Mutating an antibody Fv against a FeoA family protein

The target is a FeoA family protein from Succinimonas, one of a group of small proteins associated with bacterial ferrous iron uptake. The site combines one face of a helix with neighboring strands and loops.

Target sequence: MLFSELKSGQVAEIKAIKAGELHARRLYEMGFLPHTRISLEHVATLGSPVIAGIRGFCIVLGKKDADSIEVEVISE

Starting antibody Fv: VH: QVQLQQPGAELVMPGASVKLSCKASGYTFTDYNMHWVKQRPGEGLEWIGEIDWPSGKTNDNQKFKGKATLTVDKSSSTAYMQLSSLTSEDSAVYYCAREDSPNRPGPFLTYWGQGTSVTVSS VL: DIQMTQSPSSLSASLGGKVTITCKASQDISYYVAWYQHKPGKGPRLLIHYTFLLFPGIPSRFSGSGSGRDYSFSISNLEPVDIATYYCLQHRGTQTFGAGTKLELK

This is the structural model for those sequences.
Amino acid sequence: MLFSELKSGQVAEIKAIKAGELHARRLYEMGFLPHTRISLEHVATLGSPVIAGIRGFCIVLGKKDADSIEVEVISE
Amino acid sequence: QVQLQQPGAELVMPGASVKLSCKASGYTFTDYNMHWVKQRPGEGLEWIGEIDWPSGKTNDNQKFKGKATLTVDKSSSTAYMQLSSLTSEDSAVYYCAREDSPNRPGPFLTYWGQGTSVTVSS
Amino acid sequence: DIQMTQSPSSLSASLGGKVTITCKASQDISYYVAWYQHKPGKGPRLLIHYTFLLFPGIPSRFSGSGSGRDYSFSISNLEPVDIATYYCLQHRGTQTFGAGTKLELK
């Protein structure tokens, strides 16, 4: 599933970056690597942008970024 | 410092077996699978397989089934690869290598031993 | 079973120049590519992981690119210490090395 499909408060694991080369390079350089835990911390009123939790940091993601991150939900 | 210690060389007889060692230090070794890689003289690198320290489970390259057996000894922080029924085709340098991340599918190899040169005498 | 086709098998290039090595996977490997340098008598050295990312301590004259099935690795400003054999590794599920590229300087 895509990160954009998570519900607020869910935690997931990154599986792949589903984006073209230039966009994928940027996401990998920002630390969105496979097998990294990622959480949906907040969703803006219009559904975008969202706040992702990763490695103890919060990062603002637009819709295009959130739609590019393939994840698998982790049971709490 | 992550270190993987391997013996430099082994000279063995055809038809025999040899057990190659790889002693891990400088990290929590039970968190990372150990991988083994073969390189024949003048040839490229060939992945043999990997082993999980806690469970002893392996993921092996089909080409090496029956040839290579991977084991670990947690008390000595040492991984082993046994090569059986040795022939000249088994003369190669054998590397152990640690994977990049704990318990993850599809790892790549970050730290490598110096390799053990195995020579099967004629 | 994922196959990796690495090209070329050997290269000769001038000091200060640039070279590019390619690997083509038999299927989409979603950026699961690492690049290694191997010198005789030593263990392989990780240069690049996840297609793009330099491993700590690796100079920025090394770079990687690609997507899907097609991946490239480049060295710019070639130095004598770059004489080595270079390998790609796909690591999506299992591991498959490319056949290697031997680099020599003219």
């Amino acid at each position: 599933m895509l990160f954009s499909e998570l519900k607020s408060g869910q935690v997931a694991e990154i599986k792949a970056i589903k984006a073209g080369e230039l966009h994928a390079r940027r996401l990998y350089e920002m630390g969105f690597l496979p097998h990294t835990r990622i959480s949906l911390e907040h969703v803006a009123t219009l559904g975008s942008p969202v706040i992702a939790g990763i490695r103890g940091f919060c990062i603002v993601l637009g819709k295009k970024d959130a739609d590019s991150i393939e994840v698998e939900v982790i049971s709490e | 410092q992550v270190q993987l210690q391997q013996p430099g060389a082994e000279l063995v007889m055809p038809g025999a077996s040899v057990k190659l060692s790889c002693k891990a230090s400088g990290y929590t070794f039970t968190d990372y699978n150990m991988h083994w890689v073969k390189q024949r003289p003048g040839e490229g690198l060939e992945w043999i397989g990997e082993i999980d320290w806690p469970s002893g489970k392996t993921n092996d390259n089909q080409k090496f089934k029956g040839k290579a057996t991977l084991t670990v000894d947690k008390s000595s922080s040492t991984a082993y690869m046994q090569l059986s029924s040795l022939t000249s085709e088994d003369s190669a340098v054998y590397y152990c290598a640690r994977e990049d991340s704990p318990n993850r599918p599809g790892p790549f190899l970050t730290y490598w031993g110096q390799g053990t040169s195995v020579t099967v005498s004629s | 079973d994922i196959q990796m086709t690495q090209s070329p098998s050997s290269l000769s290039a001038s000091l200060g120049g640039k070279v590019t090595i390619t690997c083509k996977a038999s299927q989409d490997i979603s950026y699961y590519v690492a690049w290694y340098q191997h010198k005789p008598g030593k263990g392989p050295r990780l240069l690049i992981h996840y297609t793009f990312l330099l491993f700590p301590g690796i100079p920025s004259r090394f770079s990687g690119s690609g997507s899907g099935r097609d991946y490239s690795f480049s060295i710019s400003n070639l130095e004598p210490v770059d004489i080595a054999t270079y390998y790609c590794l796909q690591h999506r599920g299992t591991q498959t090395f490319g056949a290697g590229t031997k680099l020599e300087l003219k």

All structures and binding effects described here come from computation, and none has been measured in a laboratory. Numbering is sequential along each chain, not by an antibody scheme. Binder residues are marked VH or VL, and unmarked residues belong to the target.

The helix presents E21, A24, R25, Y28 and E29, flanked by A16 to A19 and by L33, P34 and H35. At the start, VL Y31 in CDR-L1 and VL Y50, VL F52 and VL L53 in CDR-L2 gather around Y28, while CDR-H3 reaches H35. Each variant is built on the baseline, the best design so far, and compared with it.

Variant 1 is VH R104H + VL F52R. The original arginine forms a salt bridge with E13, lies against H35 and hydrogen bonds to its backbone, while the phenylalanine covers E21, A24, R25 and Y28. The pair is predicted to be very harmful and is dropped. No reliable binding pose emerges, plausibly because a salt bridge is given up and a positive charge lands beside R25.

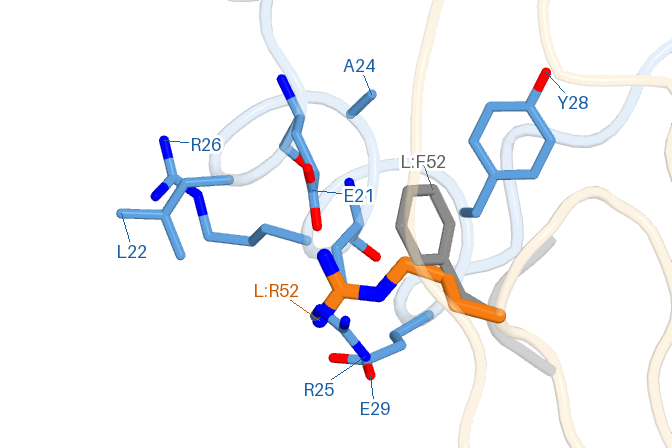
VL F52R is laid onto the earlier pose, with the old side chain gray, the new one orange and target residues, including E21, R25 and Y28, blue. Dashes in these pictures mark polar contacts in a single prediction; the text goes by what most predictions agree on, which may be fewer bonds.

Variant 2 combines VH P105T + VL L53Y. The proline rests on H35 and makes a backbone hydrogen bond to it, and the leucine touches Y28, E29 and L33. This design is predicted to bind far more weakly, so the baseline stays. Its placement is uncertain. Tyrosine may be too bulky here, or CDR-H3 may need the stiffness of proline.

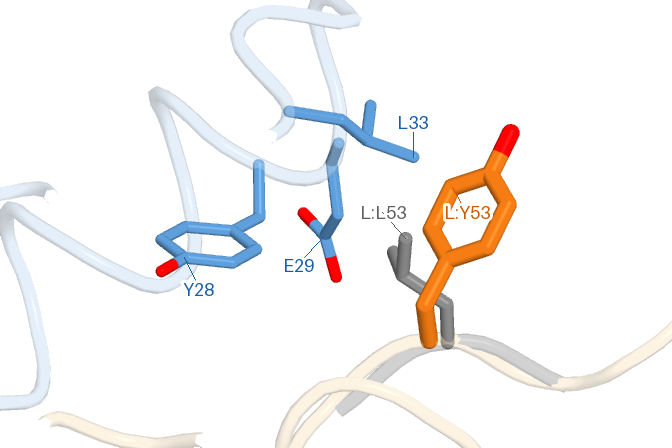
VL L53Y is overlaid on the earlier pose beside Y28, E29 and L33.

Variant 3, VL Y50K + VL F52Q, replaces the tyrosine lying on Y28, L33 and P34 and the phenylalanine lying along the helix. The mutations are predicted to destabilize the complex severely and are not kept. No convincing arrangement is found. Flexible polar side chains probably cannot replace the broad surfaces that the rings offer Y28.

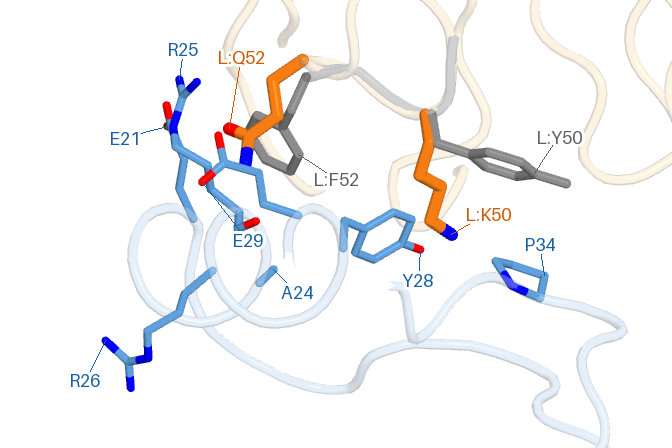
VL Y50K + VL F52Q appear on the earlier pose near A24, R25, Y28 and P34.

Variant 4 is VL S30N + VL Y50W. The serine only grazes A16 and Y28, whereas the tyrosine sits against Y28, L33 and P34. The variant is predicted to bind more tightly and becomes the baseline. VL N30 hydrogen bonds to the backbone of I17, VL W50 keeps the tyrosine's partners, and VL Y32 gains a hydrogen bond to H35. Both the longer reach of asparagine and the larger ring of tryptophan could contribute, and their effects cannot be separated here.

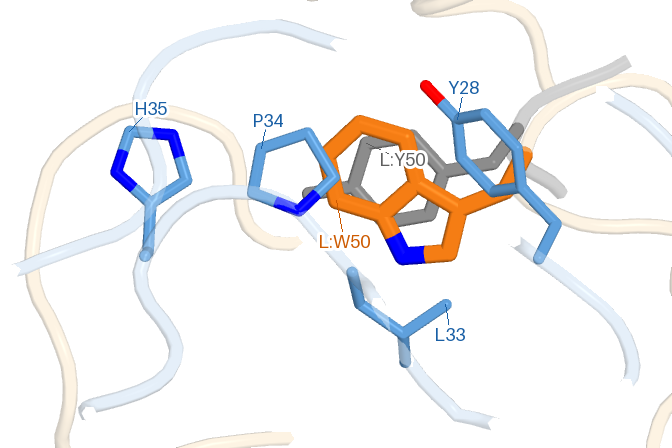
VL Y50W is shown with Y28, L33, P34 and H35.

Variant 5, VL N30D + VL F52V, alters the asparagine bonded to I17 and the ring spanning E21, A24, R25 and Y28. It is predicted to be strongly harmful and is discarded. There is no trustworthy pose to inspect. However, valine offers much less surface than phenylalanine, and charged aspartate cannot donate a side-chain hydrogen bond as asparagine can.

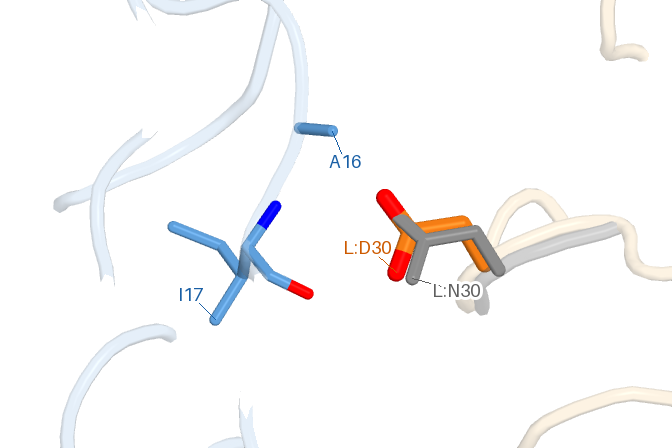
VL N30D is superimposed on the earlier pose next to A16 and I17.

Variant 6 pairs VH G106V + VL L53R. The glycine brushes H35, and the leucine now rests on Y28 and E29. Much weaker binding is predicted, and neither mutation is kept. The Fv finds no dependable position. Valine could strain a loop that relies on glycine's flexibility, while arginine puts a charge where a nonpolar side chain sat.

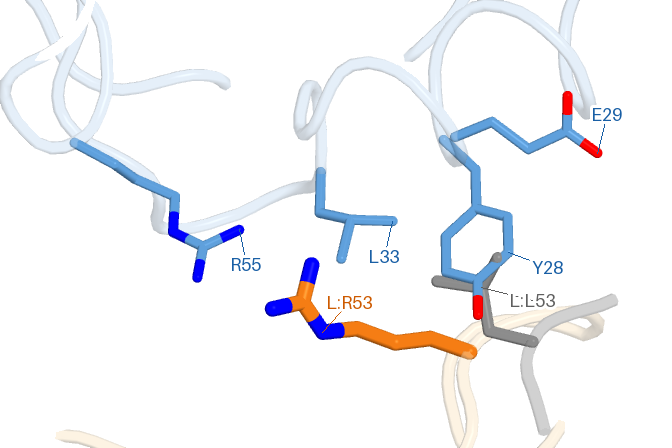
VL L53R is drawn among Y28, E29, L33 and R55.

Variant 7 makes the single mutation VL N30H, at the residue that bonds to the I17 backbone. It is predicted to be harmful, so asparagine stays. Histidine loses that bond and only skims Y28. Its ring probably cannot place a polar group where the amide does, which suggests that the bond matters.

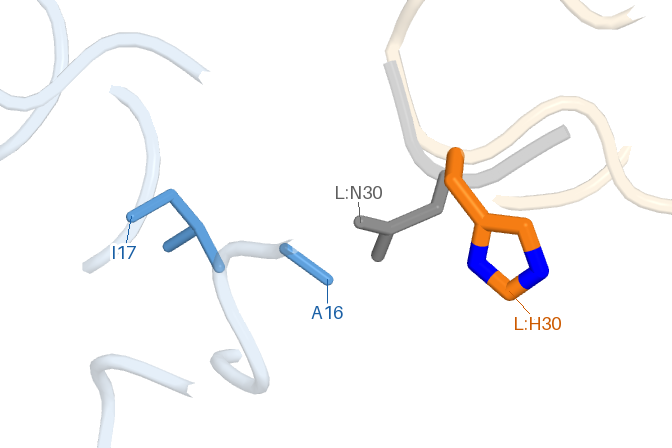
VL N30H is seen beside A16 and I17.

Variant 8, VL Y32N, replaces a tyrosine that leans on P34 and hydrogen bonds to H35. The mutation is predicted to stabilize the complex and joins the baseline. The asparagine has no persistent contact with the target, so the contacts do not explain the gain. A residue that touches the target is not necessarily the best one for its position.

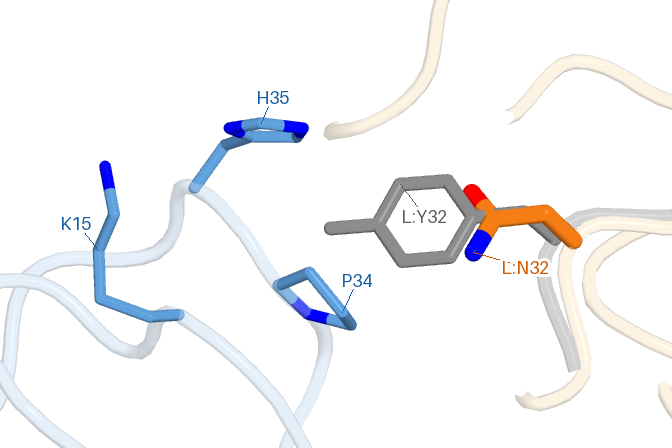
VL Y32N is shown with K15, P34 and H35.

Variant 9 is VH P105I + VL L53M. In this baseline the proline lies against H35 and R55, and the leucine against Y28 and E29. The design is predicted to bind more weakly and is set aside. Methionine keeps the leucine's partners, but isoleucine hardly reaches H35, and VL F52 loses its contact with E21. Looser packing may be responsible, through either mutation.

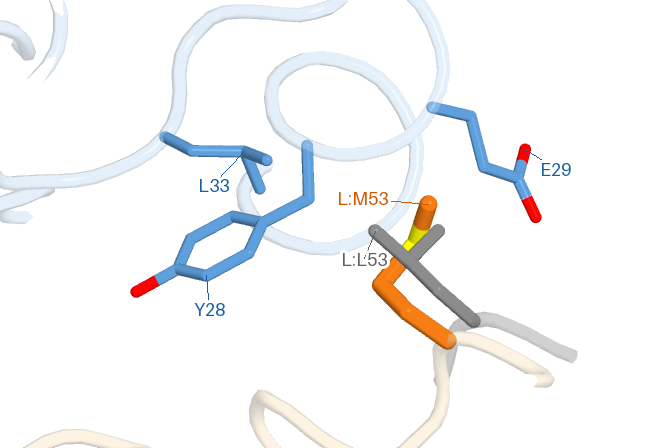
VL L53M appears next to Y28, E29 and L33.

Variant 10 introduces VH P105D + VL Y31I. The proline contacts H35 and R55. The tyrosine packs against E21, A24 and Y28 and hydrogen bonds to the backbones of A19 and E21. Together the mutations are predicted to destabilize the complex greatly, and the baseline stands. No pose is well supported. Branched isoleucine may fit poorly where a flat ring lay, and aspartate may be costly to shield from water.

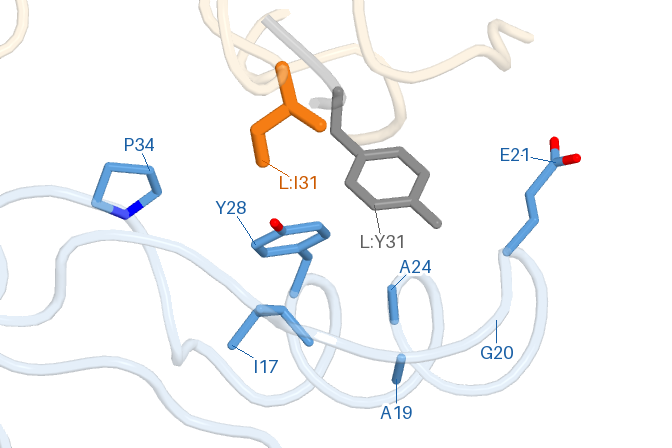
VL Y31I is drawn with A19, E21, A24, Y28 and their neighbors.

Variant 11, VL Y31F, removes only the hydroxyl from that tyrosine, with its bonds to A19 and E21. It is predicted to be harmless but no real improvement, so the baseline keeps tyrosine. The ring still lies on E21, A24 and Y28, and VL S67 gains a contact with E21. The hydrogen bonds seem to add little net benefit, perhaps because they merely replace bonds to water.

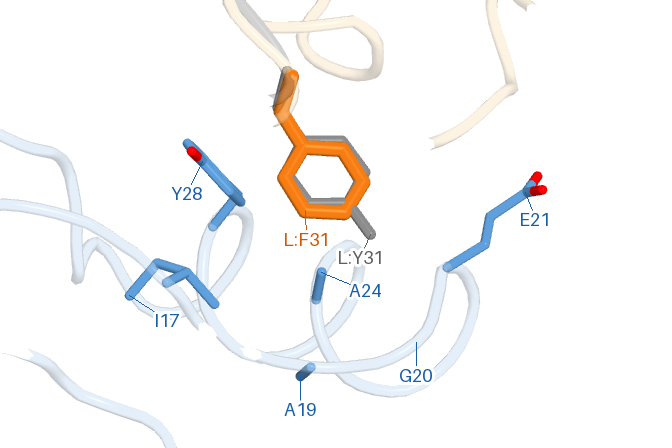
VL Y31F is shown near A19, E21, A24 and Y28.

Variant 12, VL Y31L + VL W50Y, changes the tyrosine on the helix and returns the tryptophan over Y28, L33 and P34 to its starting identity. It is predicted to bind much more weakly and is dropped. No reliable complex is obtained. Losing one ring and shrinking another could leave Y28 poorly enclosed, though the share of each mutation is unknown.

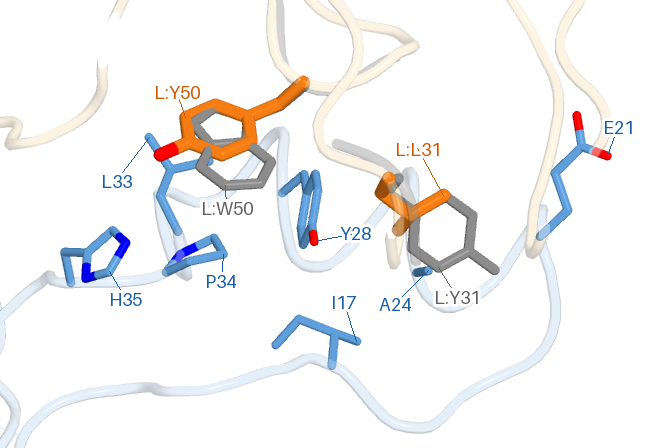
VL Y31L + VL W50Y are seen with E21, A24, Y28, L33 and P34.

Variant 13 applies VL L53R alone to the leucine touching Y28 and E29. The mutation is predicted to be harmful, and leucine remains. Arginine hydrogen bonds to the backbones of Y28 and E29 and lies along Y28 and L33. Those new bonds may not repay the cost of stripping water from a charged group and immobilizing a long side chain.

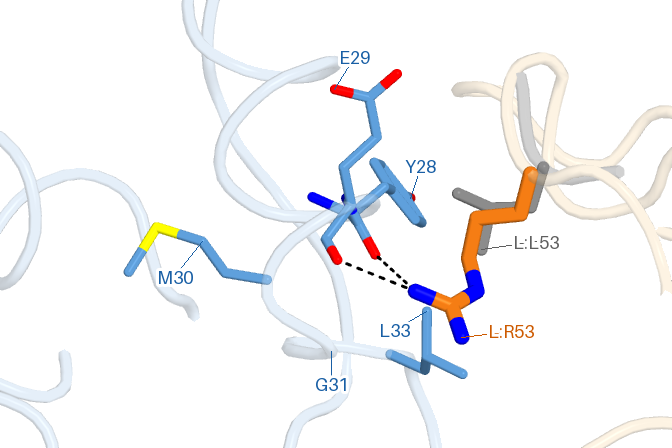
VL L53R is displayed beside Y28, E29, M30, G31 and L33.

Variant 14 is VH G106S + VL L53Y, at the glycine that lightly meets H35 and the leucine on Y28 and E29. A large destabilization is predicted, leaving the baseline unchanged. The binding geometry is unresolved. Both variants containing VL L53Y fare very badly, which hints at crowding, but each also alters CDR-H3.

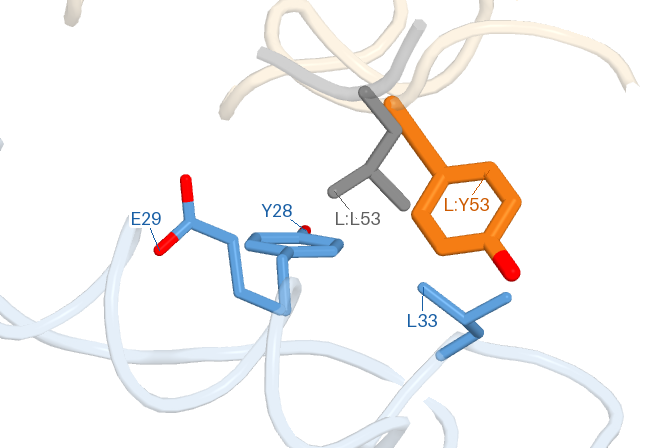
VL L53Y is shown with Y28, E29 and L33.

Variant 15, VL N30V + VL Y31F, changes neighbors that bond to the target backbone, the first at I17 and the second at A19 and E21. It is predicted to bind more weakly and is not adopted. Valine makes only glancing contact with I17 and Y28, and phenylalanine rests on A24 and Y28. VH R104 regains its salt bridge with E13 and VL S67 meets E21, without making up the loss. Since VL Y31F alone is about neutral, losing the asparagine is the likelier cause.

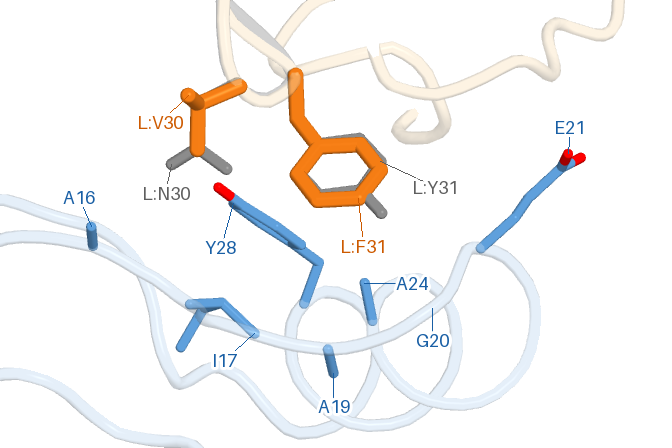
VL N30V + VL Y31F appear near I17, A19, E21, A24 and Y28.

Variant 16 combines VH P105I + VL N30Y, replacing the proline on H35 and R55 and the asparagine bonded to I17. The combination is predicted to be very harmful and is rejected. Isoleucine touches L33 and H35, the new tyrosine only brushes K18 and Y28, and VL Y31 loses its bond to the E21 backbone. A bulky ring may displace CDR-L1, although VH P105I could also contribute.

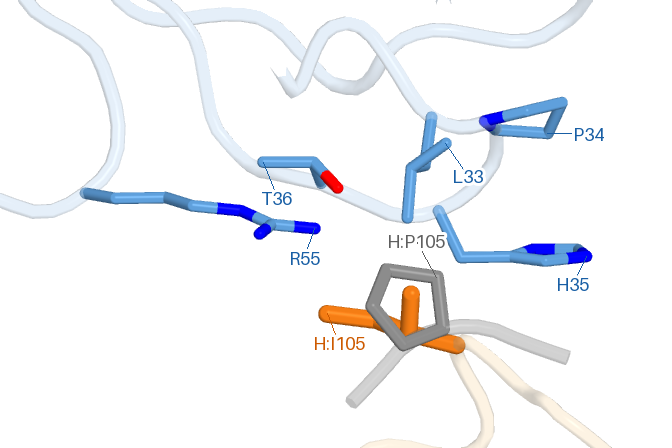
VH P105I is drawn with L33, P34, H35, T36 and R55.

Variant 17 isolates VL Y31L, at the tyrosine covering E21, A24 and Y28. It is predicted to destabilize the complex severely, so the baseline holds. No credible pose remains. Phenylalanine is tolerated here and leucine is not, suggesting that the position needs a flat aromatic ring and that hydrophobicity is not enough.

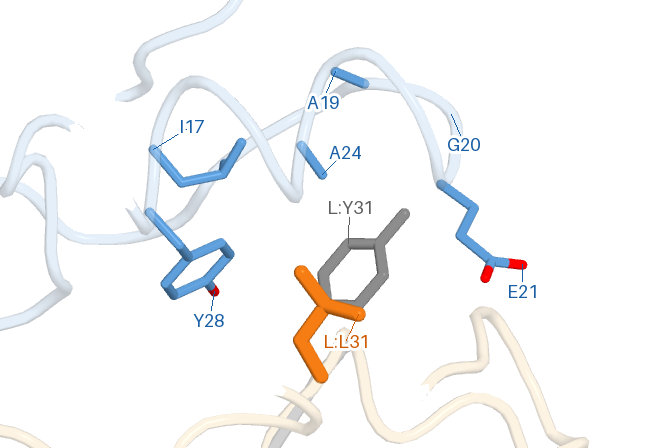
VL Y31L is laid onto the earlier pose near A19, E21, A24 and Y28.

Variant 18 is VH E99P + VL Y31F. The glutamate, in CDR-H3, has no lasting target contact, while the tyrosine packs against the helix and bonds to A19 and E21. This design is predicted to bind more tightly and becomes the baseline. The proline also makes no steady contact, phenylalanine keeps the ring's partners, and VL S67 again meets E21. Because VL Y31F alone changes little, the gain probably depends on VH E99P. Contacts do not explain it, but proline might help set the loop's shape.

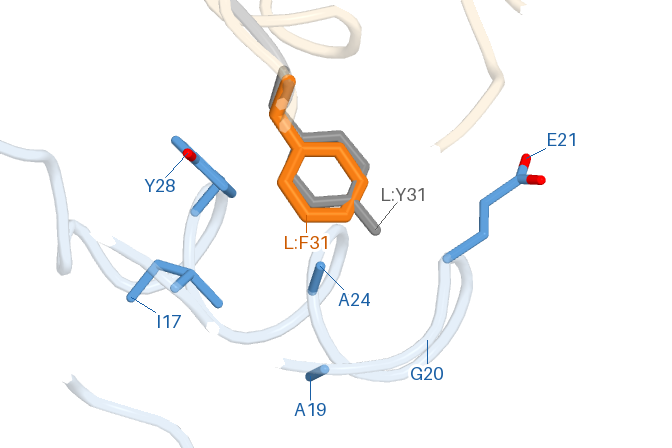
VL Y31F is shown among I17, A19, E21, A24 and Y28.

The best design overall is variant 18, carrying VH E99P + VL S30N + VL Y31F + VL Y32N + VL Y50W. It is predicted to bind far more tightly than the start, with moderate confidence in the modelled interface.

Final sequence: VH: QVQLQQPGAELVMPGASVKLSCKASGYTFTDYNMHWVKQRPGEGLEWIGEIDWPSGKTNDNQKFKGKATLTVDKSSSTAYMQLSSLTSEDSAVYYCARPDSPNRPGPFLTYWGQGTSVTVSS VL: DIQMTQSPSSLSASLGGKVTITCKASQDINFNVAWYQHKPGKGPRLLIHWTFLLFPGIPSRFSGSGSGRDYSFSISNLEPVDIATYYCLQHRGTQTFGAGTKLELK

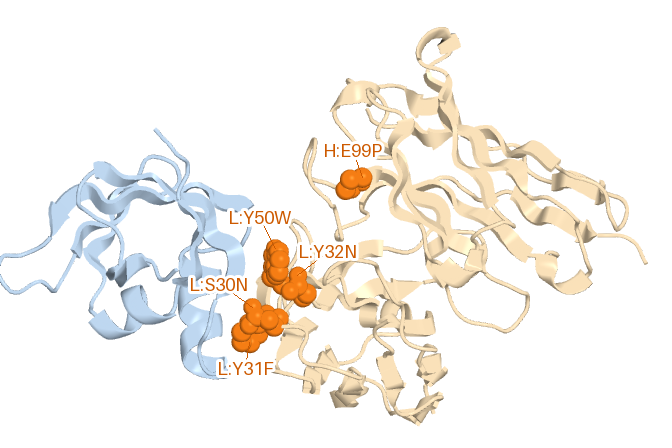
The whole final complex has the target in pale blue and the binder in pale orange, with side chains that differ from the start as orange spheres.

For this target, the predictions favor an interface carried by VL and built around Y28. They favor an aromatic ring at VL 31 over E21, A24 and Y28, with the hydroxyl optional, and asparagine at VL 30 to bond with the I17 backbone. Tryptophan at VL 50 spans Y28, L33 and P34, and phenylalanine at VL 52 lies along the helix, although the evidence for both comes from paired mutations. Leucine suits VL 53, against Y28 and E29. The framework adds backbone hydrogen bonds from VL G64 to R25 and from VL G66 to E21, along with packing of VL S67 against E21. VL R92 lies near the like-charged K18, a possible liability that remains untested.

Away from the steady contacts, the predictions favor asparagine at VL 32 and, alongside VL F31, proline at VH 99. They disfavor trading the aromatic rings around Y28 for aliphatic, polar or charged side chains, replacing VL N30, or putting arginine and possibly tyrosine at VL 53. Changes at VH 104 to 106 occur only in unfavorable pairs, so they call for caution. On this surface, well-fitted packing appears to count for more than adding hydrogen bonds.